User: What surface of the target does this nanobody cover?

Reply: It covers a mostly helical face of a DUF2218 domain-containing protein from Roseobacteraceae, where aromatic side chains lie among basic and polar ones. All structures here are computer models, and the binding outcomes are predicted from them, not measured.

User: These are the sequences, numbered sequentially along each chain rather than by an antibody scheme.

Target: MFTSTAKFTTQRASGYLQQLCKHFAHKIEVQFDATSGLITFPFGQCVLAAEDGVLEFTVSGETQADLTQTRRVIASHFERFAFREHPKLDWQPVVSA

Starting nanobody: DVQLQESGGGSVQAGGSLTLSCTASGLSPNSYDIGWYRQAPGKERELIATIFSEGLTKYKDSVQGRFIITRDNTGDNTKSTVTLQMNRLKPEDTAVYYCNTLRILLDVETWGQGTRVTVSS

Computed backbone of the complex, before any changes:
């Protein structure tokens, strides 16, 4: 299992979390509320947390390729939702569990 | 995969209106989002409006309130036509406008060939 985490500081953290989760919920299994989310892709998983003006993403995959795909899908879609803020996600080094 | 056809560009005087159109086909409309980008001379291409598969819209601040993006999925769920209605046009809106799709479960984009819009003062 491989994981990677990124944080983005924004006053709209909960708003972005909910918009992103609603967006994917039309196609795949998603659970969320105003402060937490879990998006389950066929190839990986993303856990979201919105707290204290920070939106945190934790992506995972069984292989490094799955992690990379999950990371790319999350980043590209978040960047569209938040494009007015010009987001730049700063992903931490991949961790193997 | 997704095929795009753009139309509606041209020249108009400041204060005028134009409507751009983009028809996307090849996949179910609920499997991709559609956005409009523009590229002014000497500038980088920038996202100005997007409409997500679920109907949510987002706009760049400089076009908010003047541009309206709408989406019409045709009857057999094989095509999606998106329009960008551009009102109260300014010379600063002069650019090549590009239609773009993003697959919902993939990091895959498809780009139109671009439509030139010229706004004269």

Each variant is compared with the parent sequence, the best nanobody up to that point. What does D33L do in CDR1?

Reply: It is strongly disfavored by the calculation. Asp33 hydrogen-bonds to target His23, which leucine's side chain cannot do, and the variant has no reliable modelled pose.

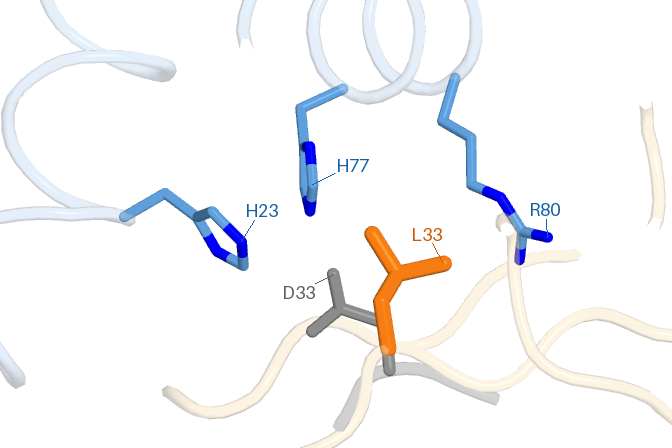
D33L laid onto the parent's pose near target His23, His77 and Arg80, with the old side chain gray, the new one orange and target residues blue. These views use one predicted model apiece and draw its polar contacts as dashes; the text counts only contacts that most of the models share.

User: And R103D, in CDR3?

Reply: This variant is predicted to bind worse. Either residue hydrogen-bonds to target His77 through its backbone, but the charge reversal may unsettle the loop: binder Ile104 trades target Phe24 for Lys27, and binder Leu105 loses target Phe41.

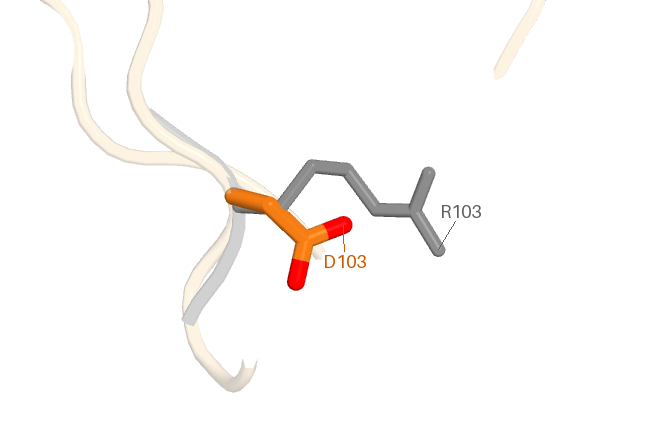
R103D, with no target residue close enough to draw.

User: What about I34M, in CDR1?

Reply: The modelled interaction gets stronger, and this becomes the parent sequence. Both residues only graze target Arg80, so the contacts do not explain the gain.

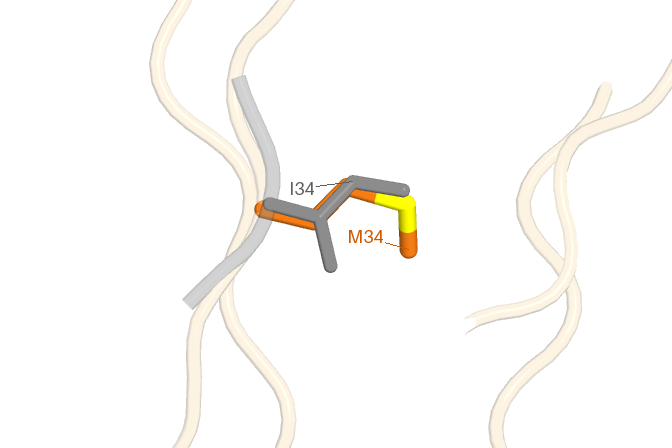
I34M, with no target residue near enough to show.

User: How does N30S fare in the same loop?

Reply: Predicted binding is about the same. Asn30 only brushes target Lys27 in this parent, while serine hydrogen-bonds to it through backbone and side chain. Those bonds bring no clear benefit, so asparagine stays.

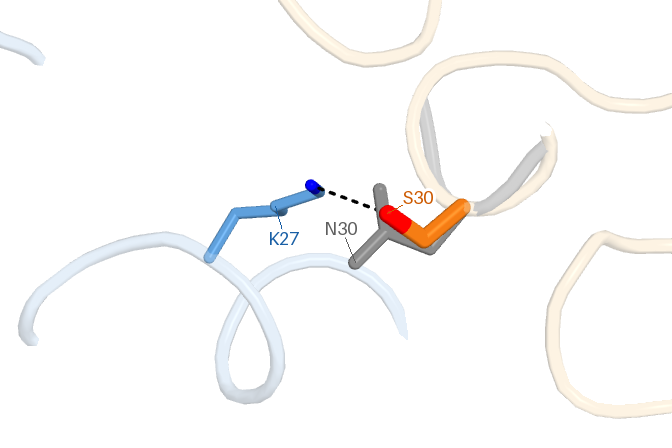
N30S beside target Lys27.

User: What happens with I104L in CDR3?

Reply: It is predicted to bind more weakly. Ile104 rests against target His23 and Phe24. Leucine keeps His23 and the backbone bond to target His77 but exchanges Phe24 for Lys27, which binder Leu105 loses. Its different branching may fit this loop less well.

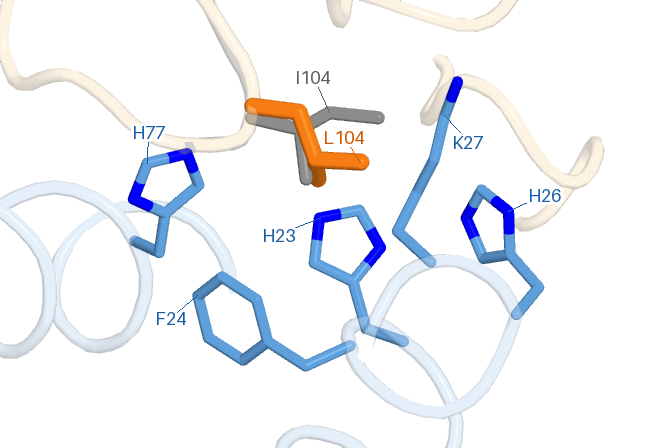
I104L among target His23, Phe24, His26, Lys27 and His77.

User: What does D33S do?

Reply: The calculation shows little difference, so the parent stands. Serine gives up the hydrogen bond to target His23, while binder Leu56 gains packing against target Gln19. That bond appears dispensable with a small polar replacement.

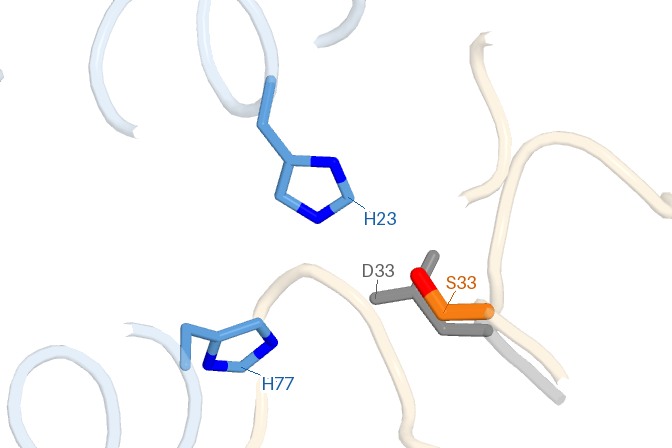
D33S near target His23 and His77.

User: And Y59H, in CDR2?

Reply: The modelled interaction is essentially unchanged, and tyrosine stays. Either ring merely skims target Phe83 and Arg84, so there seems little direct contact to lose.

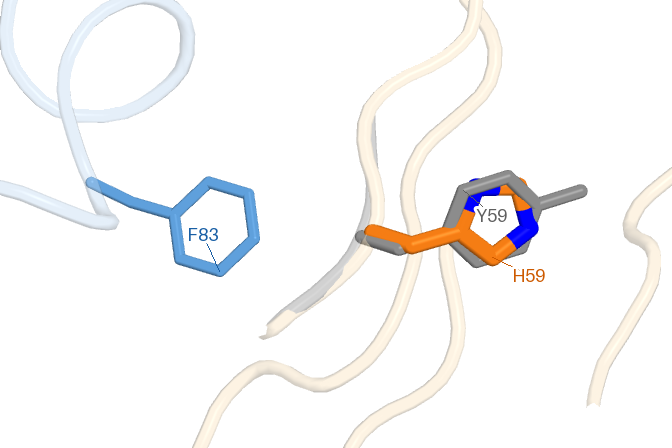
Y59H beside target Phe83.

User: How about L105F in CDR3?

Reply: It is predicted to bind far worse. Leu105 nestles against target Phe24, Lys27, Ile28 and Phe41. Phenylalanine keeps these and reaches target Phe43, but binder Asp107 loses its hydrogen bond to target Ser76. The ring may be too bulky for this hydrophobic patch.

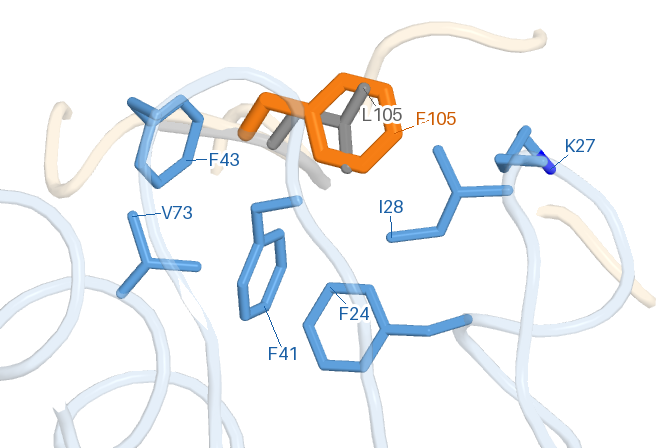
L105F among target Phe24, Lys27, Ile28, Phe41, Phe43 and Val73.

User: What follows from F52Y in CDR2?

Reply: The modelled interaction gets weaker. Both rings lie against target His23, Arg80 and Phe81, but the added hydroxyl seems to disturb the surroundings. Target Arg80 swaps its hydrogen bond with binder Tyr37 for one with Thr50, and binder Leu105 leaves target Lys27.

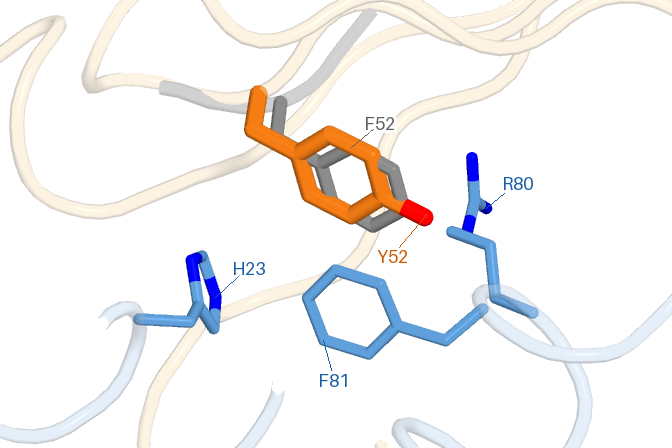
F52Y against target His23, Arg80 and Phe81.

User: What about Y59W?

Reply: The calculation disfavors it. Tryptophan still only skims target Phe83 and Arg84, yet binder Tyr37 and Thr50 lose contacts with target Arg80, and binder Lys58 loses its bond to target Phe81's backbone. Since histidine is tolerated, the extra bulk may be displacing neighbors.

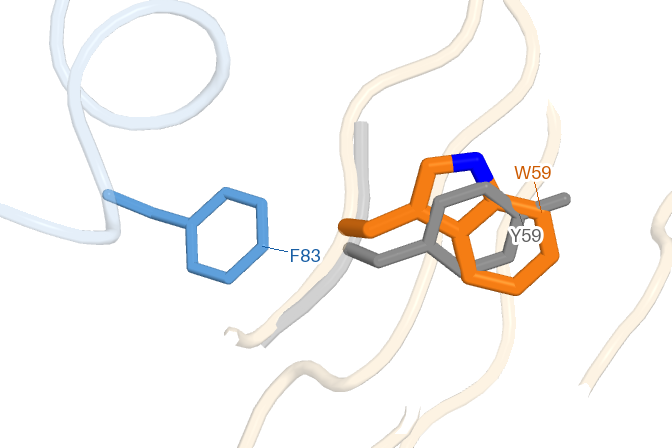
Y59W beside target Phe83.

User: And D33A?

Reply: This variant is predicted to bind much more weakly. Alanine cannot replace the bond to target His23, and no dependable pose emerges. With leucine similarly disfavored and serine tolerated, polarity seems to matter here.

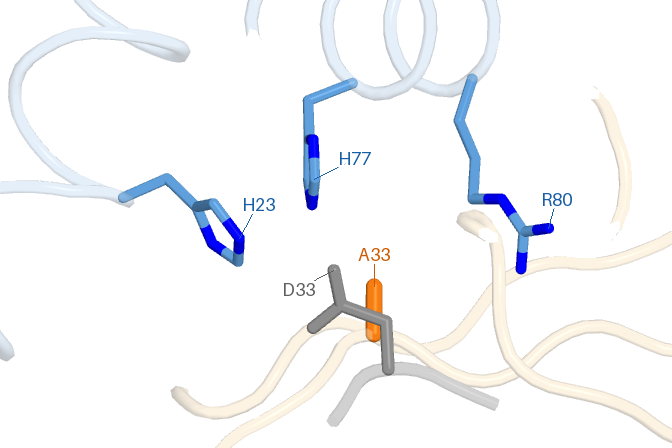
D33A laid onto the parent's pose near target His23, His77 and Arg80.

User: What does G35S do in CDR1?

Reply: Predicted binding is worse. Gly35 hardly reaches target Arg80, whereas serine hydrogen-bonds to it, and binder Asn30 regains a bond to target Lys27. However, binder Thr50 stops packing against Arg80, suggesting that the new side chain crowds the arginine.

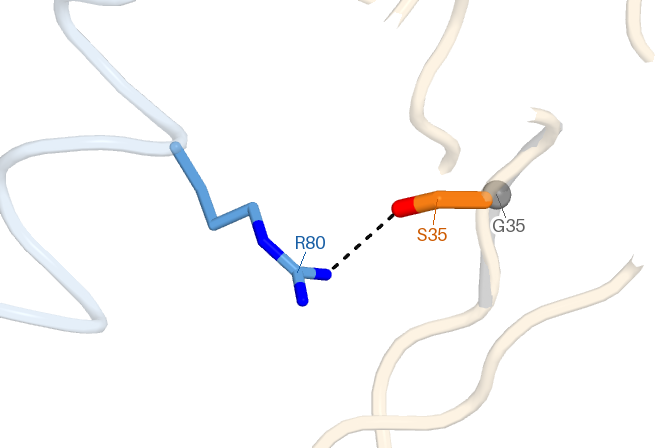
G35S beside target Arg80.

User: How does L106S fare in CDR3?

Reply: It is favored by the calculation and joins I34M in the parent sequence. Leu106 has only glancing contact with target Gln69, Val73 and His77, as serine does with Val73, Ser76 and His77. Binder Asp107 even loses its bond to target Ser76. The contacts offer no clear reason, though a polar residue may suit this loosely packed spot.

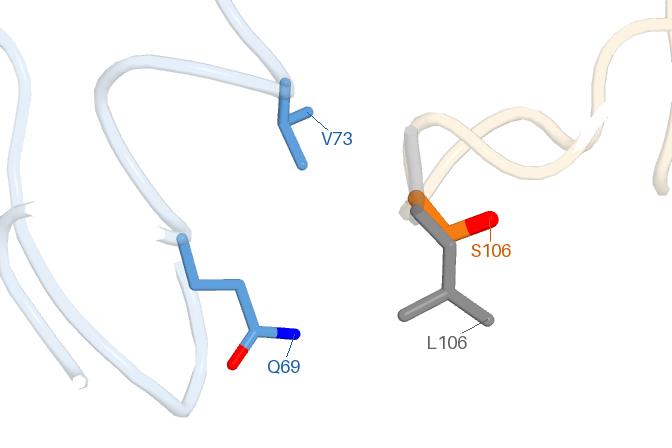
L106S near target Gln69 and Val73.

User: And its neighbor, D107Q?

Reply: The modelled interaction gets much weaker. Glutamine still leans on target Arg72 and adds a hydrogen bond to target Gln69. Losing a negative charge beside that arginine plausibly costs more than the bond returns.

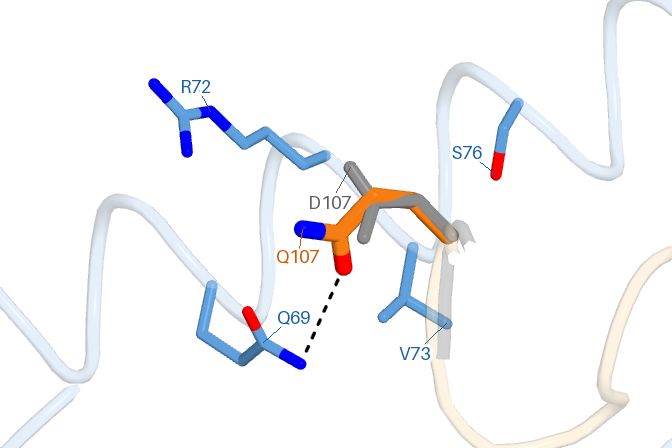
D107Q among target Gln69, Arg72, Val73 and Ser76.

User: What does I104L do on this parent?

Reply: Predicted binding is about level, so isoleucine stays. Leucine now keeps target His23 and Phe24 while adding Lys27. Binder Leu102 gains packing on target Ser76, and the backbones of binder Tyr59 and Ser106 bond to target Arg84 and His77, respectively. Ser106 may let the loop accommodate a change that was disfavored before.

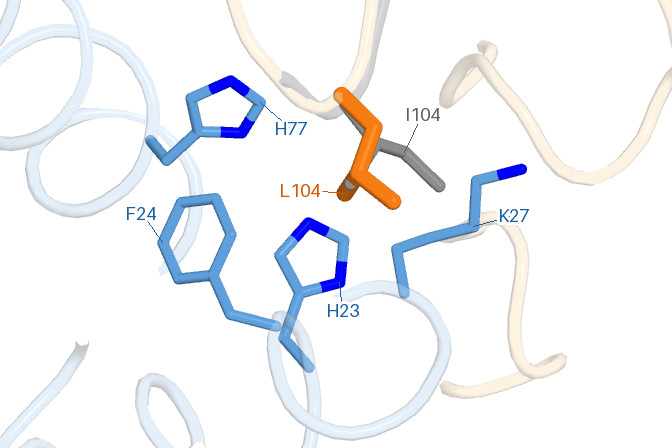
I104L among target His23, Phe24, Lys27 and His77.

User: What about D33T?

Reply: This variant is predicted to bind more tightly and becomes the parent sequence. Threonine loses the bond to target His23, touching it and Arg80 only lightly, but binder Ser31 now hydrogen-bonds to target Lys27, and binder Thr50 to target Arg80. Like aspartate and serine it is small and polar, and its branch may help position the neighbors.

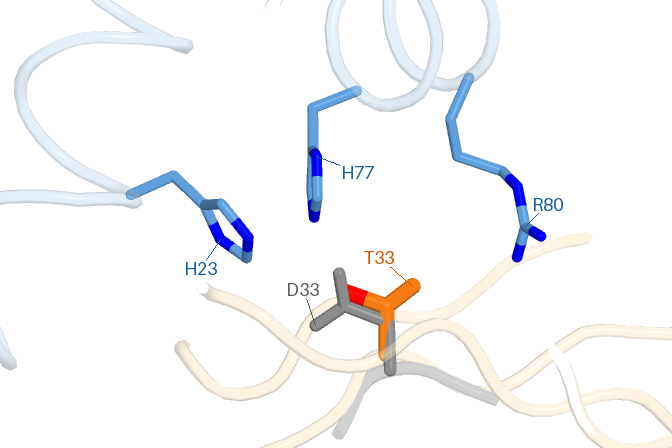
D33T near target His23, His77 and Arg80.

User: How does L102D fare in CDR3?

Reply: The calculation strongly disfavors it. Leu102 packs against target His77 and Arg80, and with aspartate the model finds no trustworthy pose. Despite the nearby positive charge, this spot probably needs nonpolar bulk.

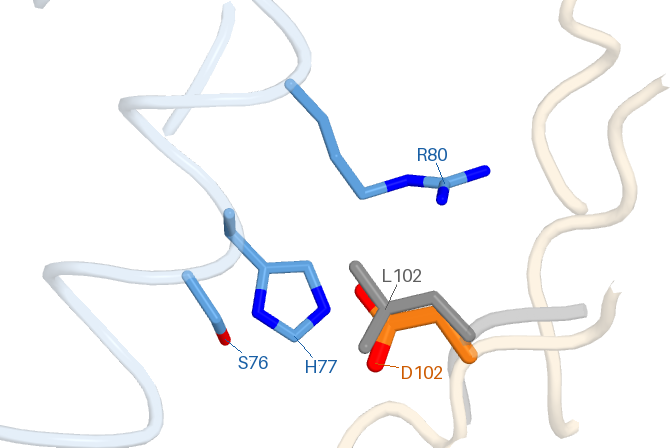
L102D near target Ser76, His77 and Arg80.

User: And K58Y, in CDR2?

Reply: It is predicted to bind far more weakly. Tyrosine retains the hydrogen bond to target Gln19 and the packing on Phe81, and adds Phe83. But lysine's bond to the backbone of target Phe81 disappears, as does binder Thr50's bond to target Arg80. A rigid ring apparently cannot replace lysine's flexible, charged tip.

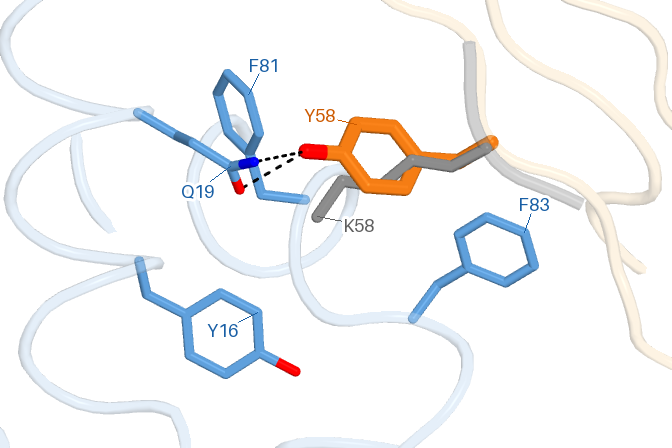
K58Y among target Tyr16, Gln19, Phe81 and Phe83.

User: Which design comes out best overall?

Reply: The one carrying D33T, I34M and L106S, which has a confidently modelled interface and is predicted to bind far better than the starting nanobody.

Its sequence is: DVQLQESGGGSVQAGGSLTLSCTASGLSPNSYTMGWYRQAPGKERELIATIFSEGLTKYKDSVQGRFIITRDNTGDNTKSTVTLQMNRLKPEDTAVYYCNTLRILSDVETWGQGTRVTVSS

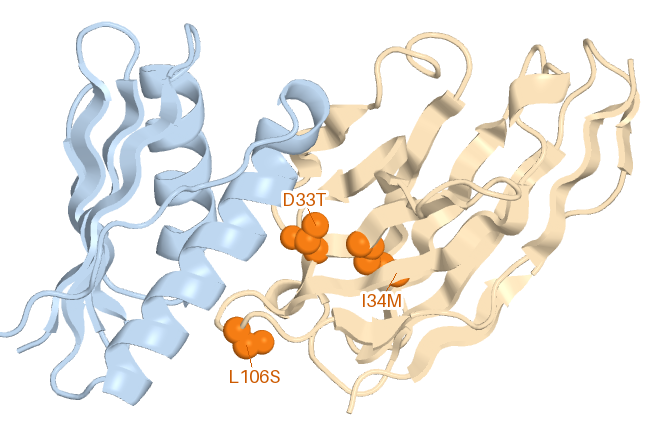
The whole final complex, with the target pale blue, the binder pale orange and side chains that differ from the start as orange spheres.

User: So what does this target want from a binder?

Reply: The predictions favor keeping a nonpolar core: binder Phe52 against target His23, Arg80 and Phe81, Leu102 against target His77 and Arg80, and Ile104 and Leu105 around target Phe24. Leucine at 104 is tolerated only in the variant that also has Ser106.

Around that core, they favor binder Lys58 reaching target Gln19 and Phe81, and Asp107 beside target Arg72. In the final model, binder Tyr37, Thr50, Asn100 and Glu109 hold target Arg80, and binder Asp61 pairs with target Arg84, although no variant tests those positions.

The predicted gains come where the binder only lightly touches the target: a small polar residue at 33, preferably threonine, methionine at 34 and serine at 106. The calculation disfavors nonpolar residues at 33, aspartate at 102 or 103, glutamine at 107, and added bulk at 35, 52, 58, 59 or 105. On this surface, an extra contact often fails to improve predicted binding, particularly when existing ones are lost.